Engineer: A tyrosine sits beside a proline in a loop of our target, an HTH arsR-type domain-containing protein, and a 71-residue helical minibinder is modelled against that loop and the nearby helices.

The target sequence is: METVLRGSSNFDSSRTMGGMQTLPHPARDEIRIEAVLHALADPVRLHIVRELAQCPDGVSCGVMDLGISPSTLTHHVRTLREAGVVFVRPRGTSRISSLRRDDLDALYPGLLNGVLAAPR

The starting binder is: GPSEEELEEAYYDSPEARLEAAMALARRRARRRGTSHRTFIERLREAVLRHEEEGDDGLLAAVDEFLRELQ

The predicted pose of the binder on its target:
């Protein structure tokens, strides 16, 4: 079963993704722990990550009920993407965000689970 | 789930087990102290920055220091 296409982004170029350019993401070896922690140290971004952790296949921005404007949500998702926490891919006319769990677990075993554990 | 003692024993078994065990211990200690999620992450980040020049070994050193700060 194919769930995520990691590594294939190494030959990224302008592409035919429904007229939308593929967004930049750091490669696994470009992810920096201080950037990851900075991205996670915001209550809204932490909530976004918790939502994505429940949906391994990803979630469109319109499905996340966060009570914030679409432009604010886009900004937060960009911060998570640029840190390497979230992968954003176009799908038709929408964007699907998913958690880069395999990358983060390989780099920092236990970090993501420790950050997300049973917050109340 | 594992006891704190079991987590401490896992801490010495391997680098991968060490980081995961240390994070679980830190989370338990933070909960006992009432530390917010944001404060937990920010203080961990500060510890990481203090060990930035130690390369790959710096993360474990930072988490170990952070864990002691949560006593």
């Amino acid at each position: 079963m194919e769930t995520v296409l990691r590594g294939s982004s190494n030959f990224d170029s302008s592409r035919t993704m429904g007229g939308m350019q593929t967004l930049p993401h750091p490669a696994r070896d470009e992810i920096r722990i201080e950037a990851v922690l900075h991205a996670l140290a915001d209550p809204v971004r932490l909530h976004i990550v918790r939502e994505l952790a429940q949906c391994p296949d990803g979630v469109s921005c319109g499905v996340m009920d966060l009570g914030i404007s679409p432009s604010t949500l886009t900004h937060h998702v960009r911060t998570l993407r640029e840190a390497g926490v979230v992968f954003v891919r176009p799908r038709g006319t929408s964007r699907i965000s998913s958690l880069r769990r395999d990358d983060l677990d390989a780099l920092y075993p236990g970090l993501l689970n420790g950050v997300l554990a049973a917050p109340r | 789930g594992p006891s704190e003692e079991e987590l401490e024993e896992a801490y010495y078994d391997s680098p991968e087990a060490r980081l995961e065990a240390a994070m679980a211990l830190a989370r338990r200690r933070a909960r006992r102290r009432g530390t917010s999620h944001r404060t937990f992450i920010e203080r961990l980040r500060e510890a990481v920055l203090r060990h930035e020049e130690e390369g790959d070994d710096g993360l474990l050193a930072a988490v170990d220091e952070f864990l002691r700060e949560l006593q």

How does a candidate with leucine 44 to methionine, in binder helix 3, compare?

Analyst: Its predicted affinity is lower. Every structure and every shift in binding here is computed, with no measurement to confirm it. Binder Leu44 rests against target Leu37, while the methionine candidate cannot be placed reliably. A longer, more flexible chain may fit less well. The start remains the incumbent, the best design so far and the base for each new substitution.

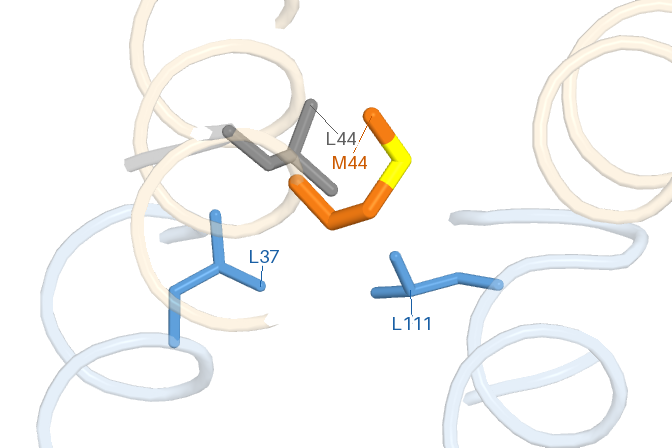
Leucine 44 to methionine is overlaid on the earlier pose, with the old side chain gray, the new one orange, and target Leu37 and Leu111 blue. Throughout, dashed lines are the polar contacts of just the one model drawn; the text follows the consensus of the predictions, so the two can differ.

Engineer: What about arginine 27 to threonine, in helix 2?

Analyst: That is expected to enhance affinity, and it becomes the incumbent. The contact moves from target Ala117 to Ala118. A short, uncharged side chain plausibly suits these small nonpolar residues better than a long, charged one.

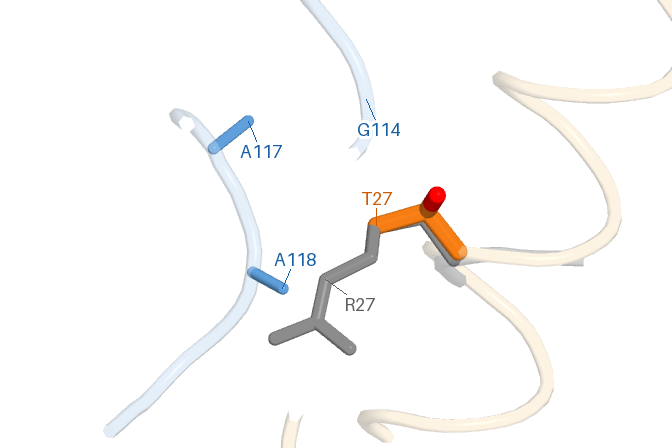
Arginine 27 to threonine is shown with target Gly114, Ala117 and Ala118.

Engineer: And leucine 44 to tyrosine?

Analyst: It underperforms in silico, so leucine stays. As with methionine, no dependable pose emerges to compare with leucine's contact on target Leu37. Both results suggest a space suited to a compact, branched hydrocarbon.

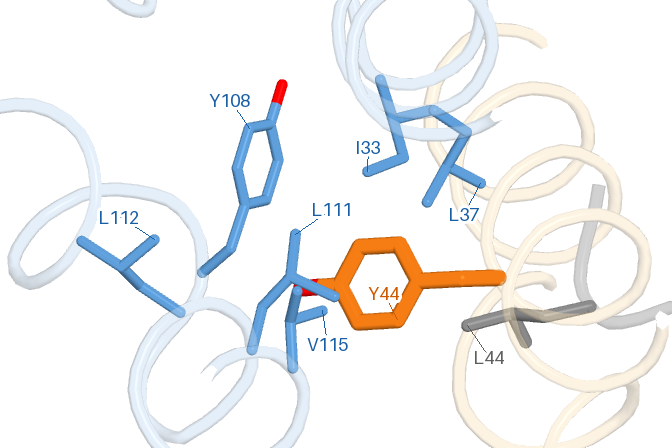
Leucine 44 to tyrosine is overlaid on the earlier pose among target Ile33, Leu37, Tyr108 and Leu111.

Engineer: What does arginine 45 to glutamine do in helix 3?

Analyst: Predicted affinity is about the same, and the incumbent keeps arginine. Binder Arg45 lies against target Leu37 and His38, whereas glutamine reaches only Leu37. Neither the charge nor the histidine contact seems essential.

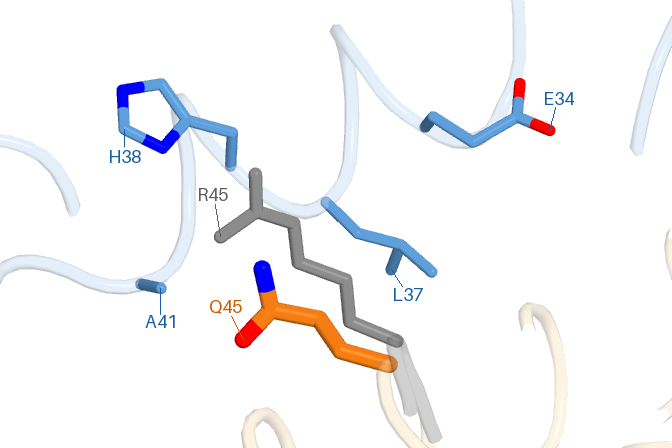
Arginine 45 to glutamine appears beside target Glu34, Leu37, His38 and Ala41.

Engineer: In the same helix, how does histidine 37 to serine fare?

Analyst: It outperforms the incumbent in silico and replaces it. Binder His37 leans on target Leu46 and shares a backbone hydrogen bond with Pro119. Serine gives up the Leu46 contact but keeps that bond, adding hydrogen bonds to target Arg50 and the backbone of Val115, Ala118 and Pro119. Its small side chain may settle where the ring is too bulky.

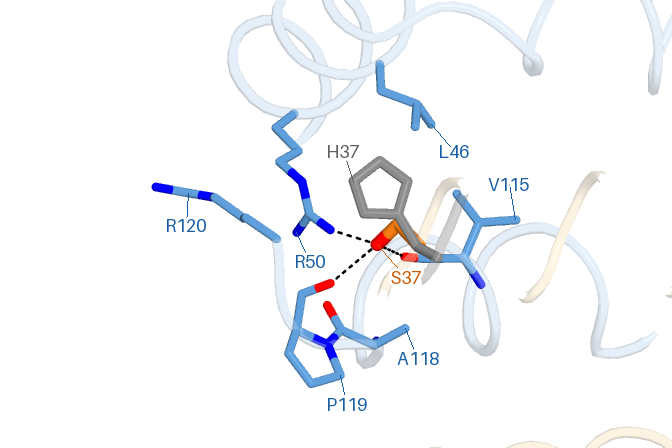
Histidine 37 to serine is shown with target Leu46, Arg50, Val115, Ala118 and Pro119.

Engineer: And from there, serine 37 to threonine?

Analyst: Predicted affinity is higher again, so threonine carries forward. It trades serine's hydrogen bonds for packing against target Leu46 and Val115. Elsewhere, binder Leu19 gains contact with target Tyr108 and binder Arg45 bonds to the backbone of target Glu34, while binder Phe40 leaves target Gly114 and Val115. The position seems to prefer a small residue, with threonine's extra methyl worth more than the lost bonds.

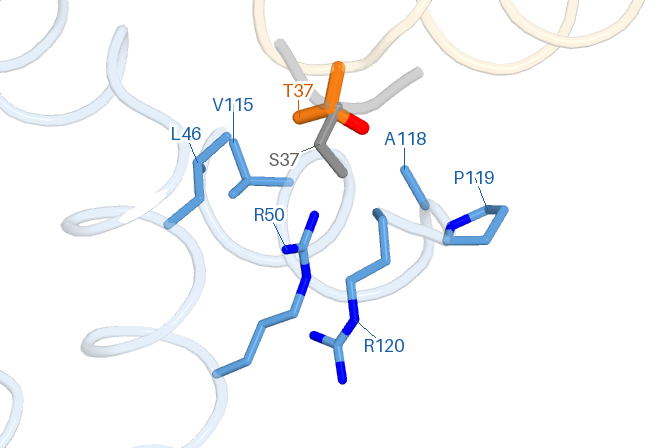
Serine 37 to threonine is shown with target Leu46, Arg50 and Val115.

Engineer: What happens with threonine 35 to methionine, in the loop before helix 3?

Analyst: Affinity is expected to stay roughly level, and the incumbent stands. Neither side chain holds a lasting contact with the target, which may explain the indifference.

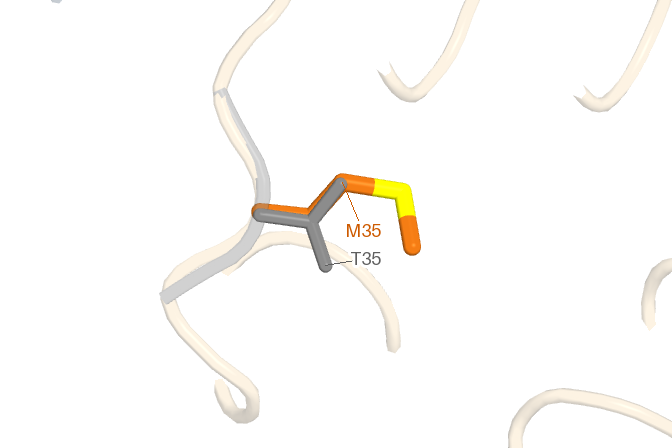
Threonine 35 to methionine is shown with no target residue near enough to draw.

Engineer: How about methionine 23 to valine, in helix 2?

Analyst: That is expected to reduce affinity, so methionine stays. Binder Met23 covers target Gly110 and Leu111, while valine meets Gly110 and Gly114. Glycines leave a shallow surface, and methionine's length probably lets it reach across to the leucine, a more substantial hydrophobic partner.

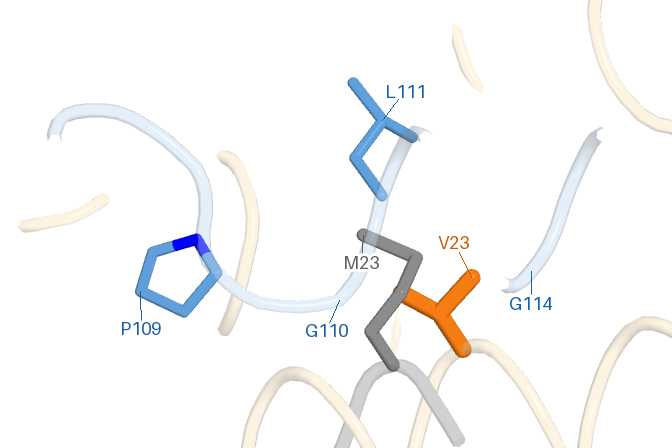
Methionine 23 to valine appears against target Pro109, Gly110, Leu111 and Gly114.

Engineer: Next door, alanine 24 to glutamate?

Analyst: Predicted affinity is far lower, and alanine is retained. Binder Ala24 has no persistent target contact, and the candidate's placement is uncertain, so contacts do not explain this. A larger, charged residue might disturb the binder's own helix packing.

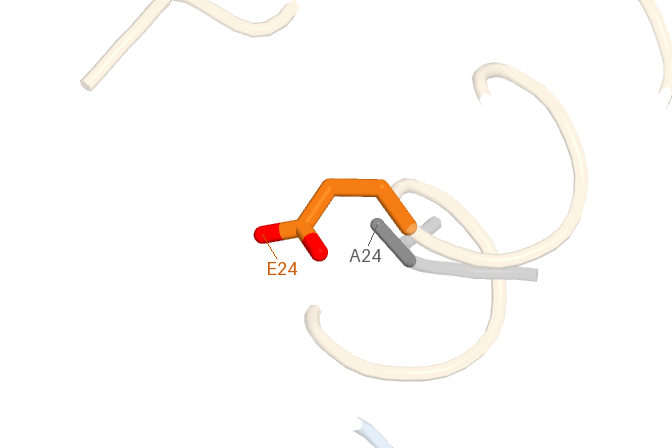
Alanine 24 to glutamate is shown with no target residue within drawing range.

Engineer: What comes of valine 48 to alanine, in helix 3?

Analyst: The candidate underperforms by a wide margin in silico and is dropped. Binder Val48 nestles against target Ile33 and Leu37, whereas alanine only grazes Leu37. Removing valine's branches likely leaves a gap over this hydrophobic patch.

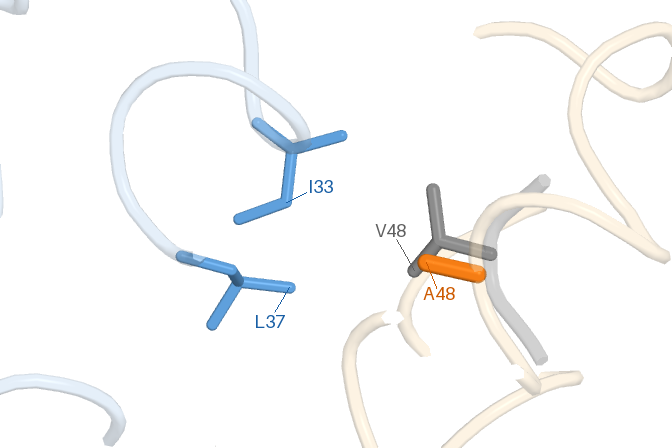
Valine 48 to alanine is shown facing target Ile33 and Leu37.

Engineer: And arginine 31 to lysine, in helix 2?

Analyst: Lower affinity is predicted, so arginine remains. Binder Arg31 brushes target Gly114, Ala117, Ala118 and Pro119, while lysine settles on Pro119. Binder Thr37 gains a hydrogen bond to target Arg50, and binder Arg45 loses its bond to target Glu34. With charge unchanged, arginine's broad, hydrogen-bonding tip may matter, though these mixed contacts do not settle it.

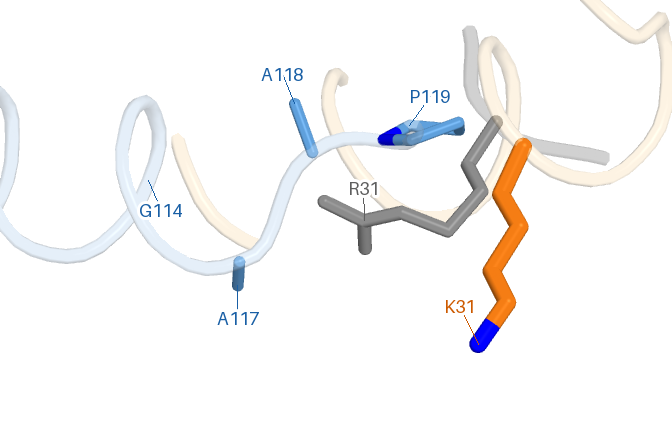
Arginine 31 to lysine appears near target Gly114, Ala117, Ala118 and Pro119.

Engineer: What if isoleucine 41 to tyrosine, in helix 3, comes with leucine 59 to serine, in helix 4?

Analyst: Together they are expected to reduce affinity sharply, and neither is kept. Binder Ile41 sits among target Leu37, Leu40, Ala41, Leu46 and Val115, and binder Leu59 touches target Ile33 and Tyr108. The candidate has no trustworthy pose. Tyrosine could overfill one hydrophobic site and serine underfill the other, but their effects cannot be separated.

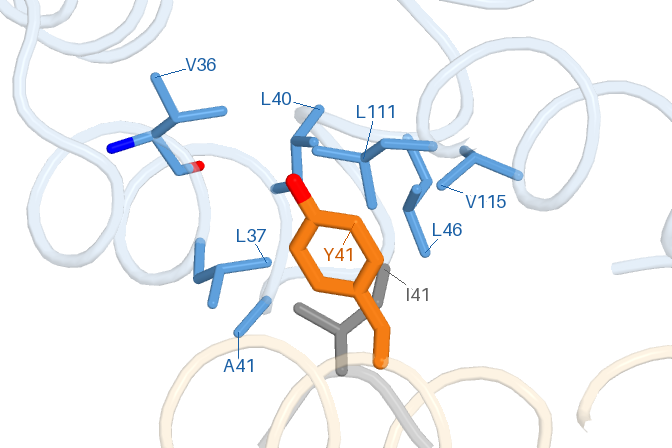
Isoleucine 41 to tyrosine is overlaid on the earlier pose among target Leu37, Leu40, Ala41, Leu46 and Val115.

Engineer: What if threonine 35 to methionine comes with aspartate 56 to isoleucine, in helix 4?

Analyst: This pair outperforms in silico, and both enter the incumbent. Binder position 35 still makes no stable target contact. Binder Asp56 makes none either, but isoleucine lightly touches target Leu107, Tyr108 and Pro109. Binder Glu16 picks up target Pro109 and binder Leu59 picks up target Leu111, while binder Leu44 loses target Leu37 and binder Arg45 its bond to target Glu34. Since the methionine alone makes little difference, Ile56 probably supplies the gain, perhaps by replacing a charge beside a largely nonpolar surface.

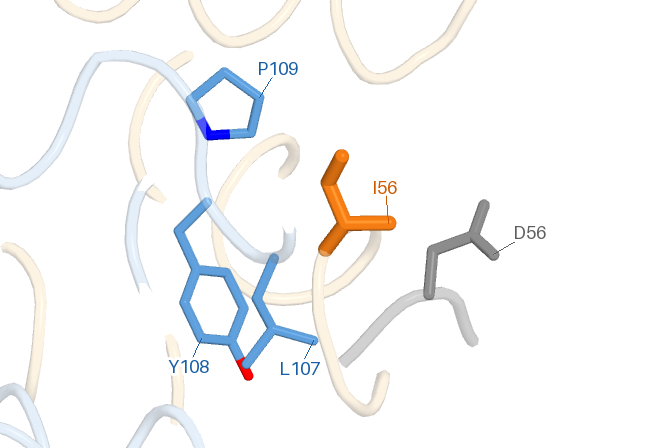
Aspartate 56 to isoleucine is shown near target Leu107, Tyr108 and Pro109, with the old binder overlaid on the new pose.

Engineer: How about glutamate 16 to leucine, in helix 2, with glycine 55 to tryptophan, in the loop before helix 4?

Analyst: Predicted affinity is lower, so the incumbent holds. Either residue at binder position 16 contacts target Pro109. Binder Gly55 skims target Ile33 and Tyr108, while tryptophan presses on Leu107 and Tyr108. Binder Leu44 regains target Leu37, but binder Leu59 loses target Leu111. The large ring may shift neighboring packing, or the loop may need glycine's flexibility, though neither substitution can be singled out.

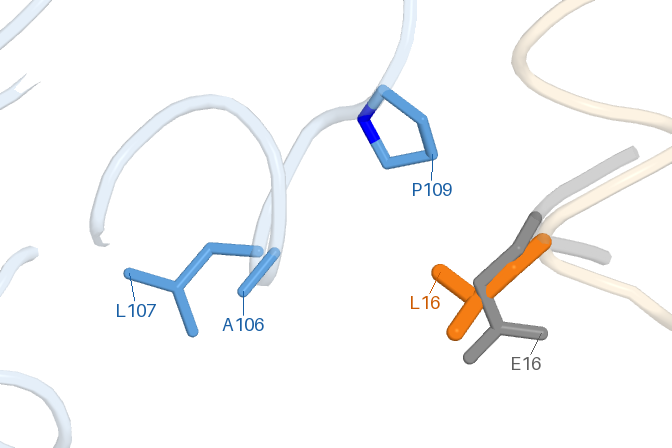
Glutamate 16 to leucine appears beside target Ala106, Leu107 and Pro109.

Engineer: What does glutamate 20 to leucine do, in helix 2?

Analyst: It is expected to reduce affinity greatly and is set aside. Binder Glu20 lies against target Pro109, and with leucine the binding arrangement is unresolved. That contact hardly explains so large a loss, but glutamate may suit a partly exposed spot, with its stem on the proline and its charge in water.

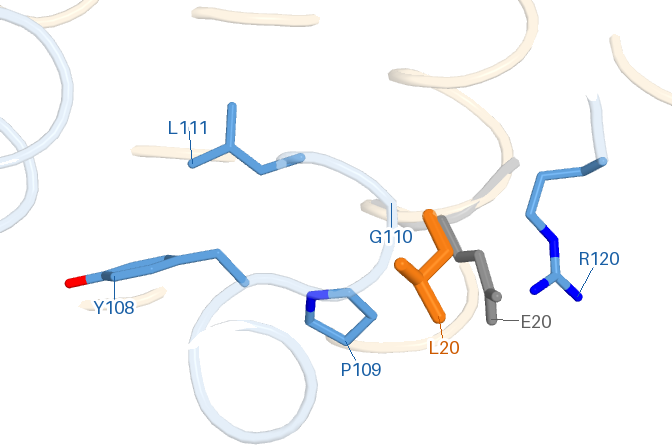
Glutamate 20 to leucine is overlaid on the earlier pose near target Tyr108, Pro109, Gly110 and Leu111.

Engineer: And leucine 59 to glutamine, in helix 4?

Analyst: In silico it underperforms heavily, so leucine stays. Binder Leu59 bridges target Ile33, Tyr108 and Leu111. Glutamine keeps only Tyr108 of these and adds a hydrogen bond to the backbone of target Leu107. Binder Leu19 also loses target Tyr108, although binder Leu44 recovers target Leu37. The new bond apparently cannot repay the cost of putting a polar amide in a hydrophobic cluster.

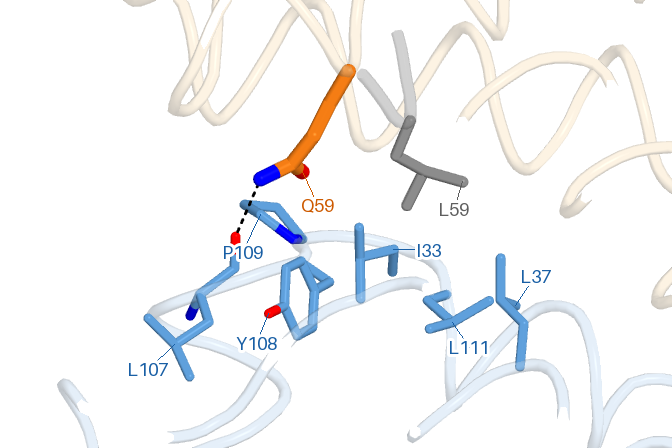
Leucine 59 to glutamine is shown among target Ile33, Leu107, Tyr108 and Leu111.

Engineer: How does leucine 19 to aspartate fare, in helix 2?

Analyst: Its predicted affinity is lower, and it is not carried forward. Binder Leu19 spans target Tyr108 and Pro109. Aspartate meets only the proline, and binder Glu16 loses its own contact there. A short, charged side chain is probably a poor cover for these rings.

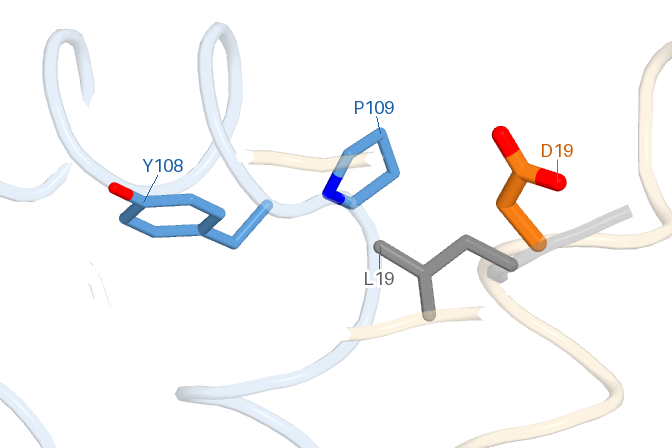
Leucine 19 to aspartate appears against target Tyr108 and Pro109.

Engineer: What about histidine 51 to alanine, in helix 3?

Analyst: It performs about equally in silico, so histidine stays. Neither residue engages the target consistently, which fits a position contributing little to the interface.

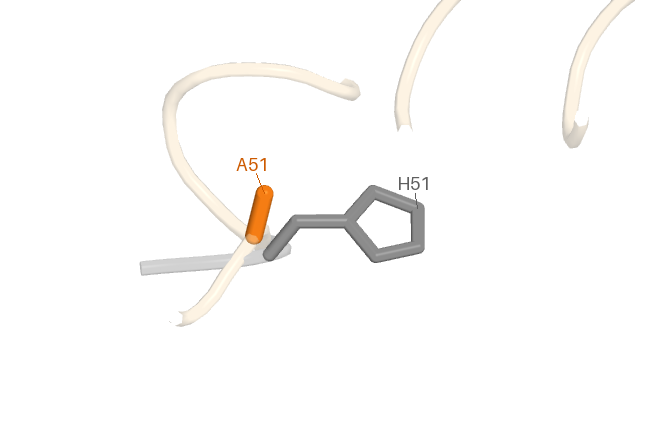
Histidine 51 to alanine is shown with no target residue close enough to include.

Engineer: Which design comes out best overall?

Analyst: The one carrying arginine 27 to threonine, threonine 35 to methionine, histidine 37 to threonine and aspartate 56 to isoleucine. Its predicted affinity is far higher than the start's, and its interface is modelled with confidence.

Its sequence is: GPSEEELEEAYYDSPEARLEAAMALATRRARRRGMSTRTFIERLREAVLRHEEEGIDGLLAAVDEFLRELQ

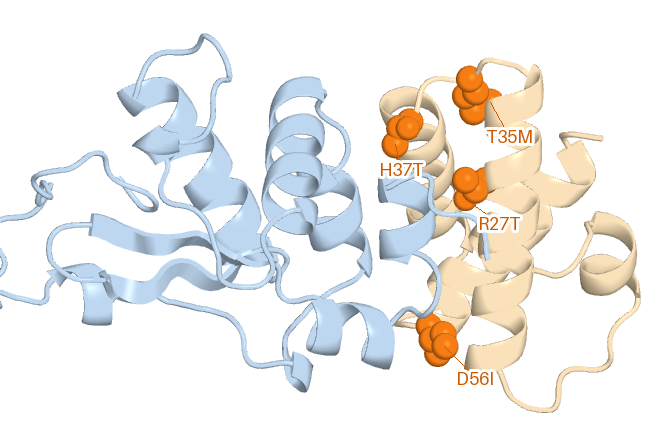
The final complex shows the target in pale blue and the binder in pale orange, with side chains that differ from the start as orange spheres.

Engineer: So what does this target want from a binder?

Analyst: The predictions favor well-fitted hydrophobic side chains at the center. Binder Ile41 sits among target Leu37, Leu40, Ala41 and Val115, binder Val48 covers target Ile33 and Leu37, and binder Leu59 links target Ile33, Tyr108 and Leu111. Around the target's tyrosine loop, they favor leucine at binder position 19, methionine's reach at 23 and probably a nonpolar residue at 56.

Toward the target's C-terminal end, compact threonines do well, with binder Thr27 ending up against target Gly114 and binder Thr37 against target Leu46 and Val115. Binder Arg31, which bonds to the backbone of target Ala117 in the final model, is preferred over lysine.

The predictions argue against shrinking binder Val48, making Leu19 or Leu59 polar, or swapping Leu44 for a longer or bulkier residue. Added hydrophobicity does not help everywhere, since binder position 20 strongly favors glutamate over leucine. Nor is a residue free to change just because it lacks target contacts: binder positions 35 and 51 tolerate their substitutions, but position 24 strongly favors a small alanine over glutamate.